Designing a minibinder for a flavobacterial anti-sigma factor antagonist

The binder covers a mostly helical surface of an anti-sigma factor antagonist from Flavobacteriia, where nonpolar side chains lie among serines, arginines and lysines. All structures and outcomes here are computed predictions, untested by experiment.

Target: MKFEIIEKPSYDLLVSKVEKIDASNATELRGLFTELQNKSRNKVVVDLSDTKYCDSSGLSALLLGHRNCRDTNGKFVVCGIQPMVDKLIKIAQLDKVLQIAGSREKAEQEIG

Starting binder: MSPEEKERILRLARARIFREILRRKGIPTEQFPADKFNAKTLIEFLDFEDMDEFLRRVFEEFAQ

Modelled complex:
């Protein structure tokens, strides 16, 4: 299992179980965000605590999830960002786009 | 290279890549003042495939 979706009372939690998100698994991640959109689920927390690296494919998938939630007036919050992933997000200037929380608990509070 | 020089080079590269994608899509860059070329603004105008291209190209230059 690469990614796990846990349905919570007021949002969905997606937990990454992979050390590296790249072209080998980014299509699956994107498919899960599309699946959530198809079910009209627009409040999502993504926990990347186990993930040390995320390439352009992985960031593109996260942006898809972000836009799907934004476009339906939902929320998309990412937490568990490790130093290398943080660096890659900043290189792409996605820290100006993605909502990043310092912990899962804070991300859940931001969801409402 | 200093952190300031690295950031300047990165900012210019992002703007160049955004501008190239916009021009190929037929979106006139004259409609956007120079301070409008940032990830937030361009994400509003790029579809998923264009965003994927932008990220890939930025990473190829800076995220070996």
């Amino acid at each position: 299992m690469k990614f796990e979706i846990i349905e919570k009372p007021s949002y969905d939690l997606l937990v990454s179980k992979v050390e590296k998100i790249d072209a080998s698994n980014a299509t699956e991640l994107r498919g899960l965000f599309t699946e959530l959109q198809n079910k009209s689920r627009n409040k999502v927390v993504v926990d990347l605590s186990d993930t040390k690296y995320c390439d352009s494919s992985g960031l593109s998938a996260l942006l898809l999830g972000h836009r799907n939630c934004r476009d339906t007036n939902g929320k998309f919050v990412v937490c568990g960002i490790q130093p290398m992933v943080d660096k890659l997000i900043k290189i792409a200037q996605l820290d100006k786009v993605l909502q990043i929380a310092g912990s899962r608990e804070k991300a859940e509070q931001e969801i409402g | 290279m200093s952190p300031e020089e690295k950031e300047r080079i990165l900012r210019l590269a992002r703007a160049r890549i955004f501008r190239e994608i916009l021009r190929r899509k037929g979106i006139p860059t004259e409609q956007f003042p120079a301070d409008k070329f940032n990830a937030k603004t361009l994400i509003e105008f790029l579809d998923f495939e264009d965003m994927d291209e932008f990220l890939r190209r930025v990473f190829e230059e800076f995220a070996q």

Each mutant is made from, and compared with, the parent, meaning the best design so far. Swaps are always in the 64-residue binder and carry forward only when a mutant becomes the parent.

What does L10F/F59L do? Binder L10, in helix 1, touches target I91, while F59, in helix 3, meets target D55, S56, L59 and L88.

Prediction: The pair is harmless, and the parent stays. F10 has no steady contact, but binder L59 reaches target S56, L88 and I91, so leucine probably preserves enough nonpolar packing.

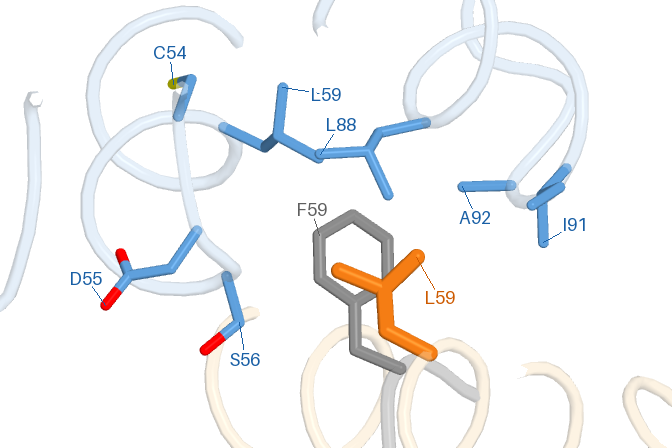
F59L beside target S56, L59, L88 and I91, with the old side chain gray, the new one orange and target residues blue. In every panel, a dashed line is a polar contact in that particular model; only those that persist from model to model count as bonds in the text.

How does F54I/F62M fare, when these helix 3 phenylalanines only graze target A92 and I91, respectively?

Prediction: It comes out far behind, with no reliable placement on the target. Such light contacts do not explain the loss; the rings may support the binder's own fold.

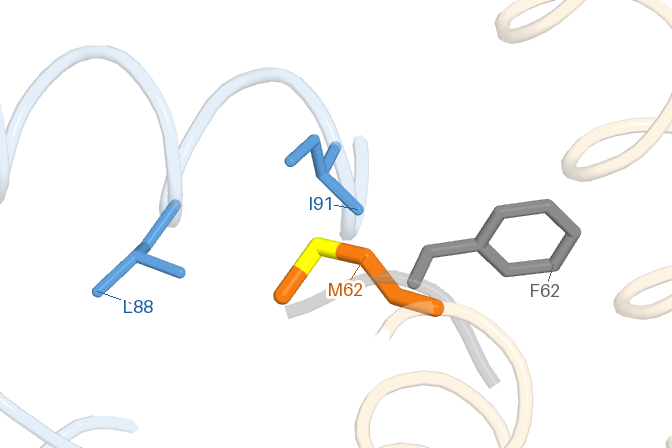
F62M near target L88 and I91.

Binder loop residue L46 hydrogen-bonds through its backbone to target R67, and L55, in helix 3, rests against target S56, L59, S60 and L94. What follows from L46S/L55D?

Prediction: The pair is very harmful, leaving the pose uncertain. Burying a charged aspartate among leucines is a likely cost, although L46S may contribute.

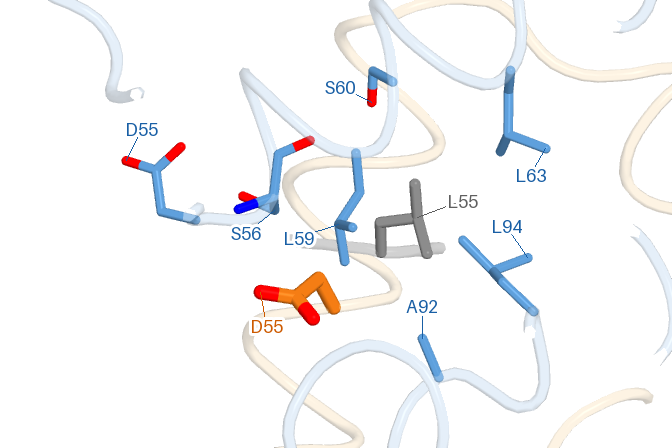
L55D among target S56, L59, S60 and L94.

What happens when V58A shortens a helix 3 side chain that touches target I91?

Prediction: The mutant falls behind. Alanine keeps no steady target contact, probably because its single methyl group cannot reach the isoleucine.

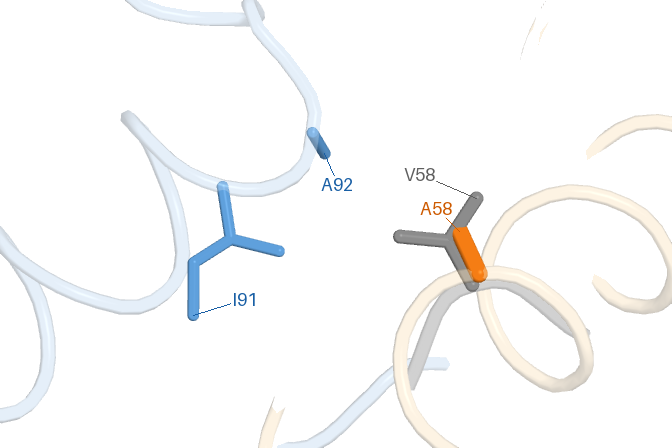
V58A beside target I91 and A92.

Binder R14, in helix 1, hydrogen-bonds to the target's I91 backbone and touches Q93; binder D52, in helix 3, hydrogen-bonds to target S60. How does R14Y/D52V compare?

Prediction: It comes out ahead and becomes the parent. Y14 hydrogen-bonds to the target backbone at A92 and Q93, while V52 lies against target S57 and bonds to S60 through its own backbone. Removing a charge from the interface may help, but this mutant cannot separate the two swaps.

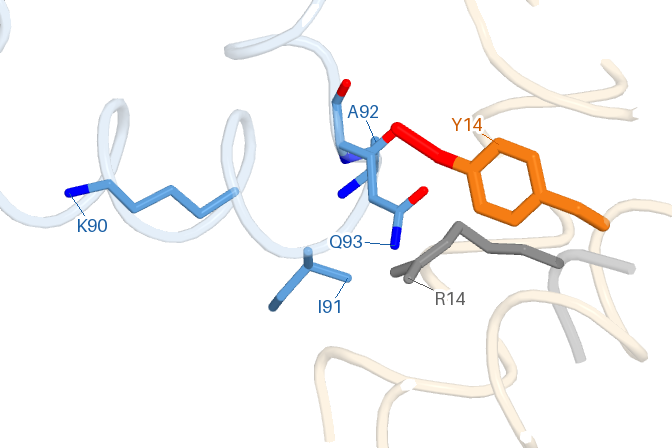
R14Y near target I91, A92 and Q93.

What is the effect of L55S alone, where the leucine nestles against target S56, L59 and L94?

Prediction: This swap is very harmful, and no dependable pose emerges. Small, polar serine presumably leaves the target's leucines uncovered. Like the earlier aspartate, it suggests a need for nonpolar bulk here.

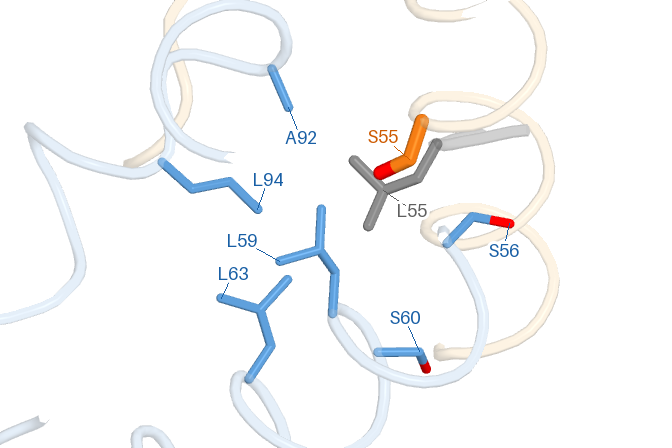
L55S among target S56, L59 and L94.

In helix 3, binder M51 touches target L63 and L64, and its backbone bonds to target S60. Binder F59 meets target S56, L59, L88, I91 and A92. Where does M51Y/F59I land?

Prediction: Far behind the parent, with its placement unresolved. Rigid tyrosine may crowd the space that flexible methionine fills, or branched isoleucine may fit poorly where the ring sits.

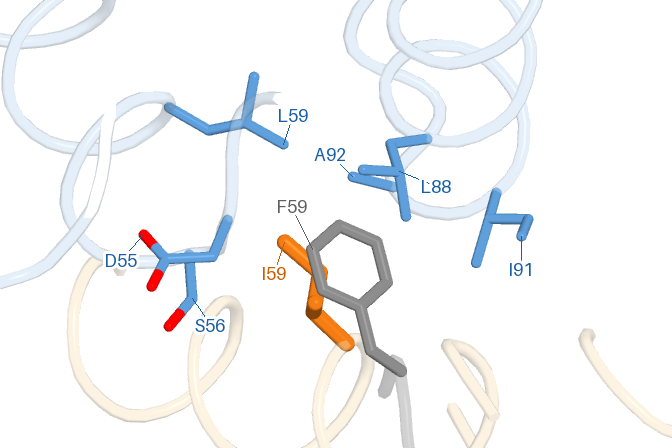
F59I facing target L59, L88, I91 and A92.

Does K40Q change anything, given that this helix 2 lysine leans on target V97?

Prediction: It is harmless, and the parent is kept. Glutamine only brushes target K96 and V97, suggesting that the positive charge is dispensable.

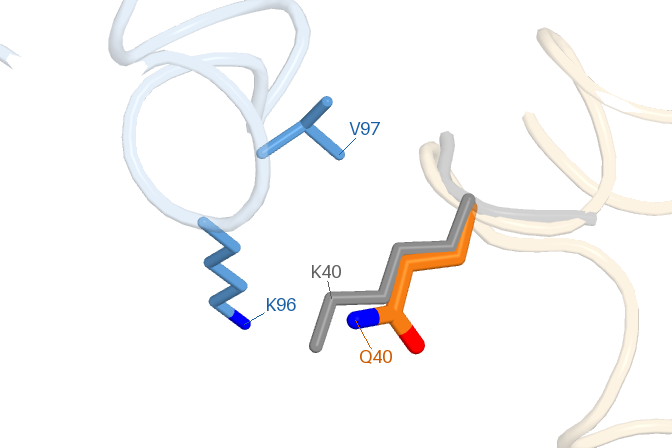
K40Q beside target K96 and V97.

Binder M51 touches target L63 and L64, V52 touches target S57, and both bond to target S60 through their backbones. What does M51N/V52L do?

Prediction: The mutant drops far behind and has no trustworthy pose. Short, polar asparagine probably suits the target's leucines poorly, though the larger residue at 52 could also interfere.

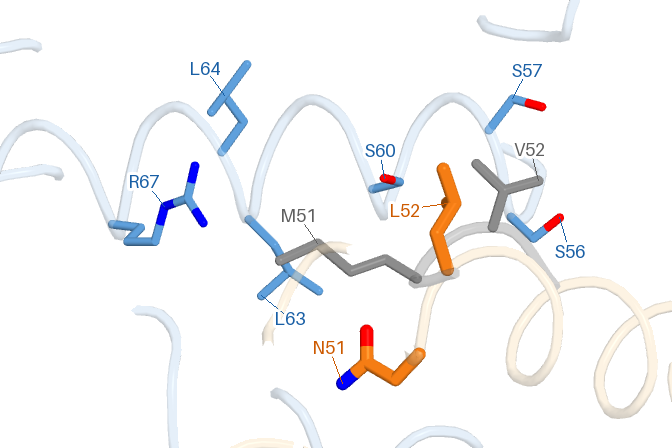
M51N/V52L near target S57, S60, L63 and L64.

In helix 2, binder A39 skims target A92, Q93, L94 and V97, while K40 rests on target V97. What about A39P/K40R?

Prediction: The pair is helpful and carries forward. P39 sits against target Q93, K96 and V97, and R40 hydrogen-bonds to the target's K96 backbone. Proline may add packing and steady the start of the helix, while arginine offers more hydrogen-bond donors; their separate shares are unknown.

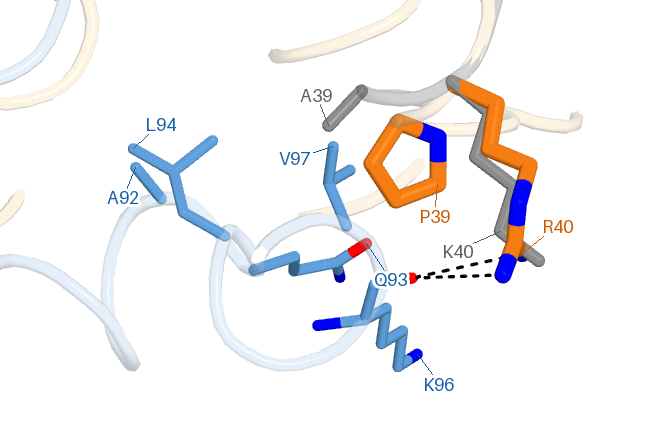
A39P/K40R beside target Q93, K96 and V97.

Binder R56, in helix 3, makes only glancing contact with target S56, while F59 covers the patch around target L59, L88 and I91. How does R56L/F59V fare?

Prediction: It comes out far behind, without a reliable pose. Valine is probably too short to span the patch, but losing the arginine may also matter.

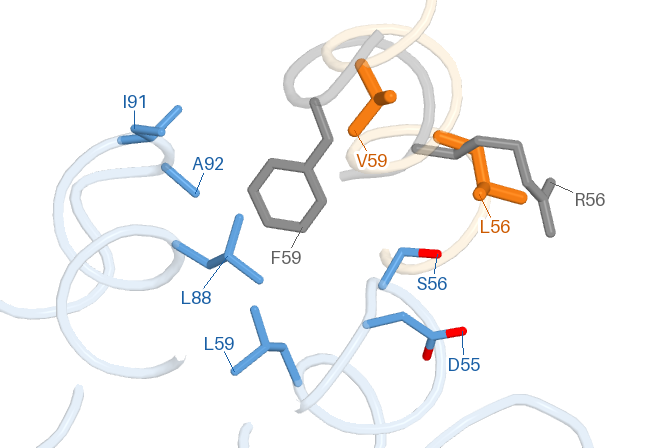
R56L/F59V laid onto the parent's pose, near target S56, L59, L88 and I91.

What happens when M51E puts a charge where methionine touches target L63?

Prediction: The swap is very harmful. Glutamate gains a side-chain hydrogen bond to target S60 and a salt bridge with target R67, but binder I43 and L46 lose their backbone bonds to that arginine. The new bonds apparently cannot repay these losses and the cost of partly burying a charge.

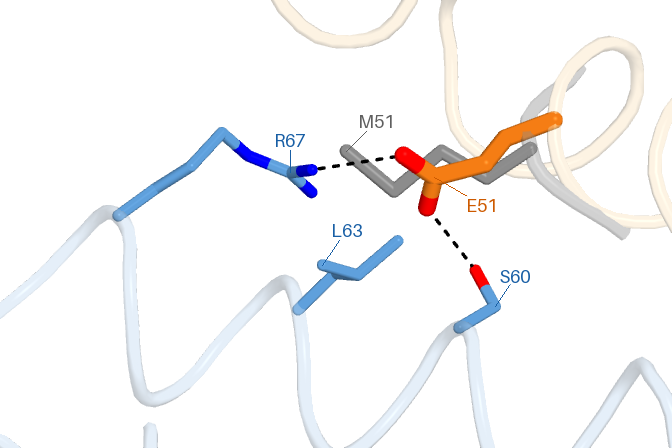
M51E among target S60, L63 and R67.

Binder E44, in helix 2, forms a salt bridge with target R70, and F48, in helix 3, lies against target R30, S60 and A61. How does E44W/F48I compare?

Prediction: It lands far behind. W44 touches target R70 and D71 without the salt bridge, and I48 touches target R30 and L64. Losing either the charge pair or the phenylalanine's fit could be responsible.

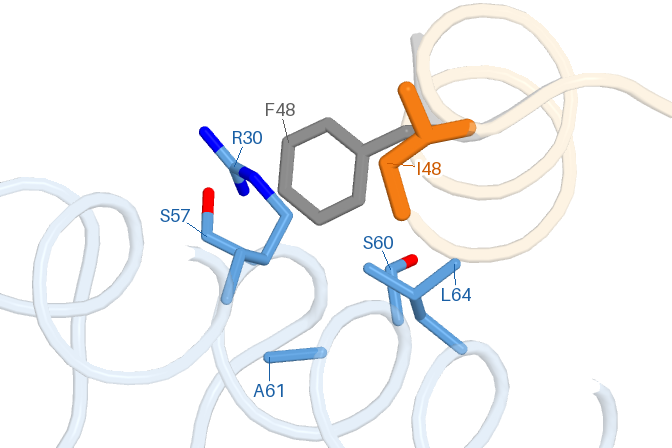
F48I near target R30, S60, A61 and L64.

The backbone of binder L46 bonds to target R67, and F59 faces target L59, L88 and I91. What follows from L46K/F59Y?

Prediction: Together they are very harmful, and the pose is uncertain. Tyrosine's hydroxyl may lack a partner in this nonpolar patch, or lysine may be repelled by target R67.

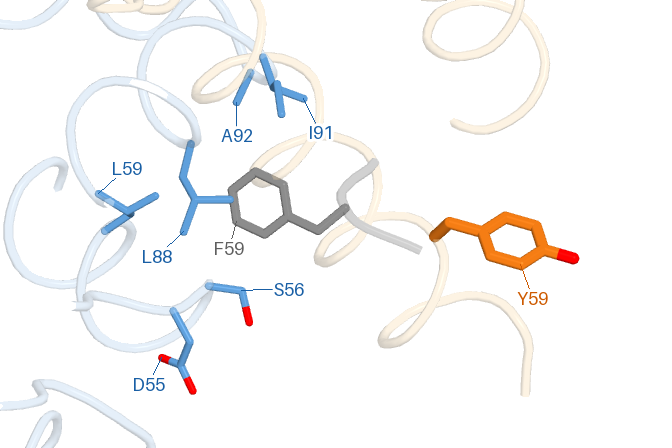
F59Y laid onto the parent's pose, facing target L59, L88 and I91.

Binder Y14 now hydrogen-bonds to the target's I91 backbone and touches Q93. What does Y14R, a return to the starting residue, do?

Prediction: It comes out ahead and becomes the parent. Arginine makes the same contacts, so these do not explain the gain, though binder F62 now settles against target K87 and I91. The result hints that D52V drives the earlier gain of R14Y/D52V.

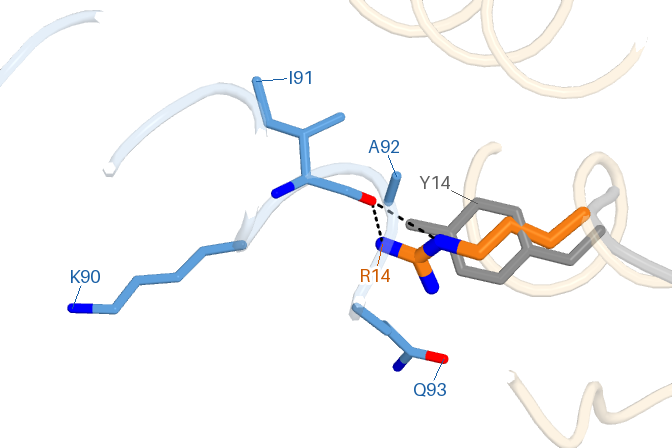
Y14R beside target I91 and Q93.

Binder loop residue F37 lightly touches target A92 and Q93, and R40 bonds to the target's K96 backbone. Where does F37L/R40D land?

Prediction: Behind the parent. L37 has no steady contact, D40 merely grazes target R70 and V97, and binder P39 loses touch with target K96. Aspartate cannot donate arginine's hydrogen bond, a plausible cost, but glutamine is tolerated here in an earlier parent, and F37L may share the blame.

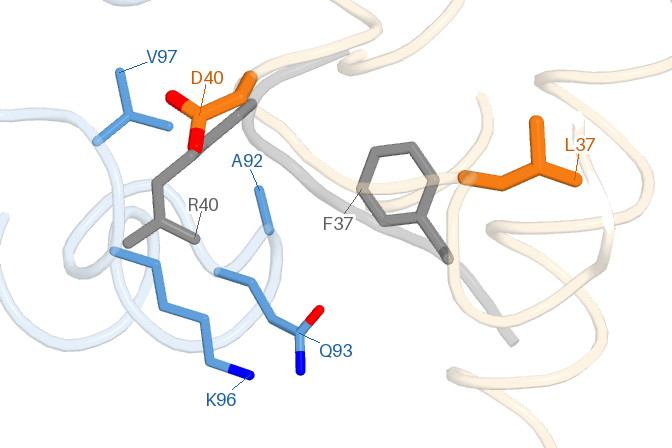
F37L/R40D near target A92, Q93, K96 and V97.

Binder I43, in helix 2, contacts target L63, H66, R67, R70 and V97, while E49, in helix 3, just reaches target R30. What is the effect of I43L/E49D?

Prediction: The mutant is about level with the parent, which stays. L43 keeps all of isoleucine's contacts, and D49 has no steady one. Both swaps conserve side-chain chemistry, which probably explains the tolerance.

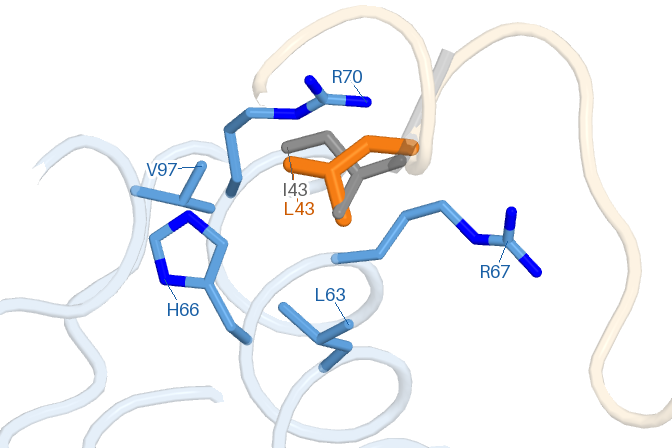
I43L among target L63, H66, R67, R70 and V97.

What about I43E, at that same isoleucine, whose backbone also bonds to target R67?

Prediction: It is very harmful. Glutamate hydrogen-bonds to target H66 and forms a salt bridge with R70, but gives up target L63 and R67. As at position 51, nonpolar packing seems worth more than a new charge pair.

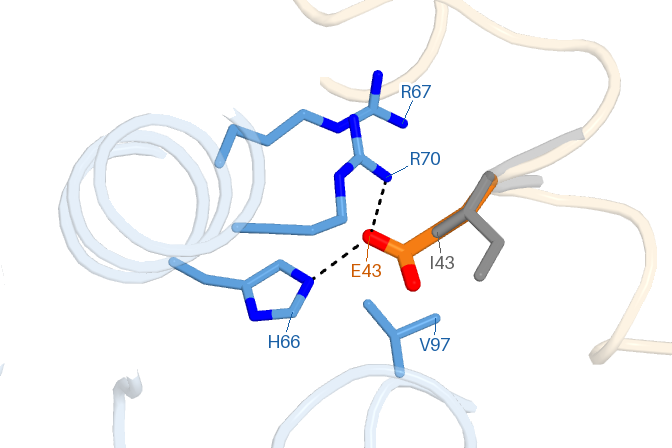
I43E near target H66, R67, R70 and V97, with the parent laid onto the new pose.

The best design carries A39P/K40R/D52V, with arginine restored at 14, and comes out far ahead of the start in the prediction, with a confidently modelled interface.

Final binder: MSPEEKERILRLARARIFREILRRKGIPTEQFPADKFNPRTLIEFLDFEDMVEFLRRVFEEFAQ

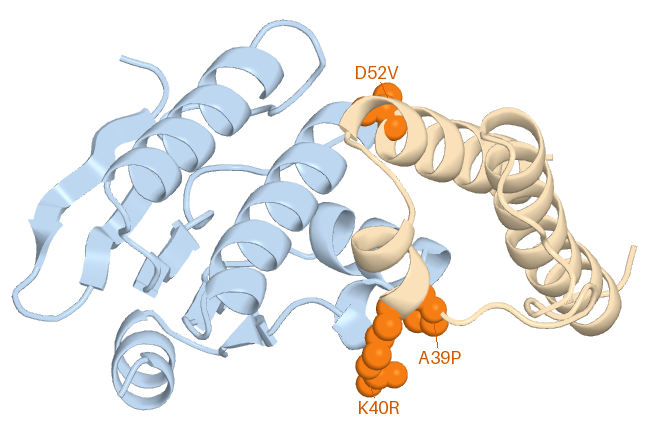
The final complex, with the target pale blue, the binder pale orange and the side chains of A39P/K40R/D52V as orange spheres.

The predictions favor a nonpolar core on the binder: isoleucine or leucine at 43 and methionine at 51 against target L63, leucine at 55 against target L59 and L94, and phenylalanine, or perhaps leucine, at 59 against target L88 and I91. Around it they favor arginine at 14 and valine at 58 and, on the evidence of paired swaps, P39, R40, F48 and V52. Backbone bonds from binder 43 and 46 to target R67 appear worth preserving. The swaps to avoid put charged or small polar residues at 43, 51 or 55, even when a salt bridge is on offer. Isoleucine, valine or tyrosine at 59, and the loss of binder F54 and F62, also look risky, although none is tested alone.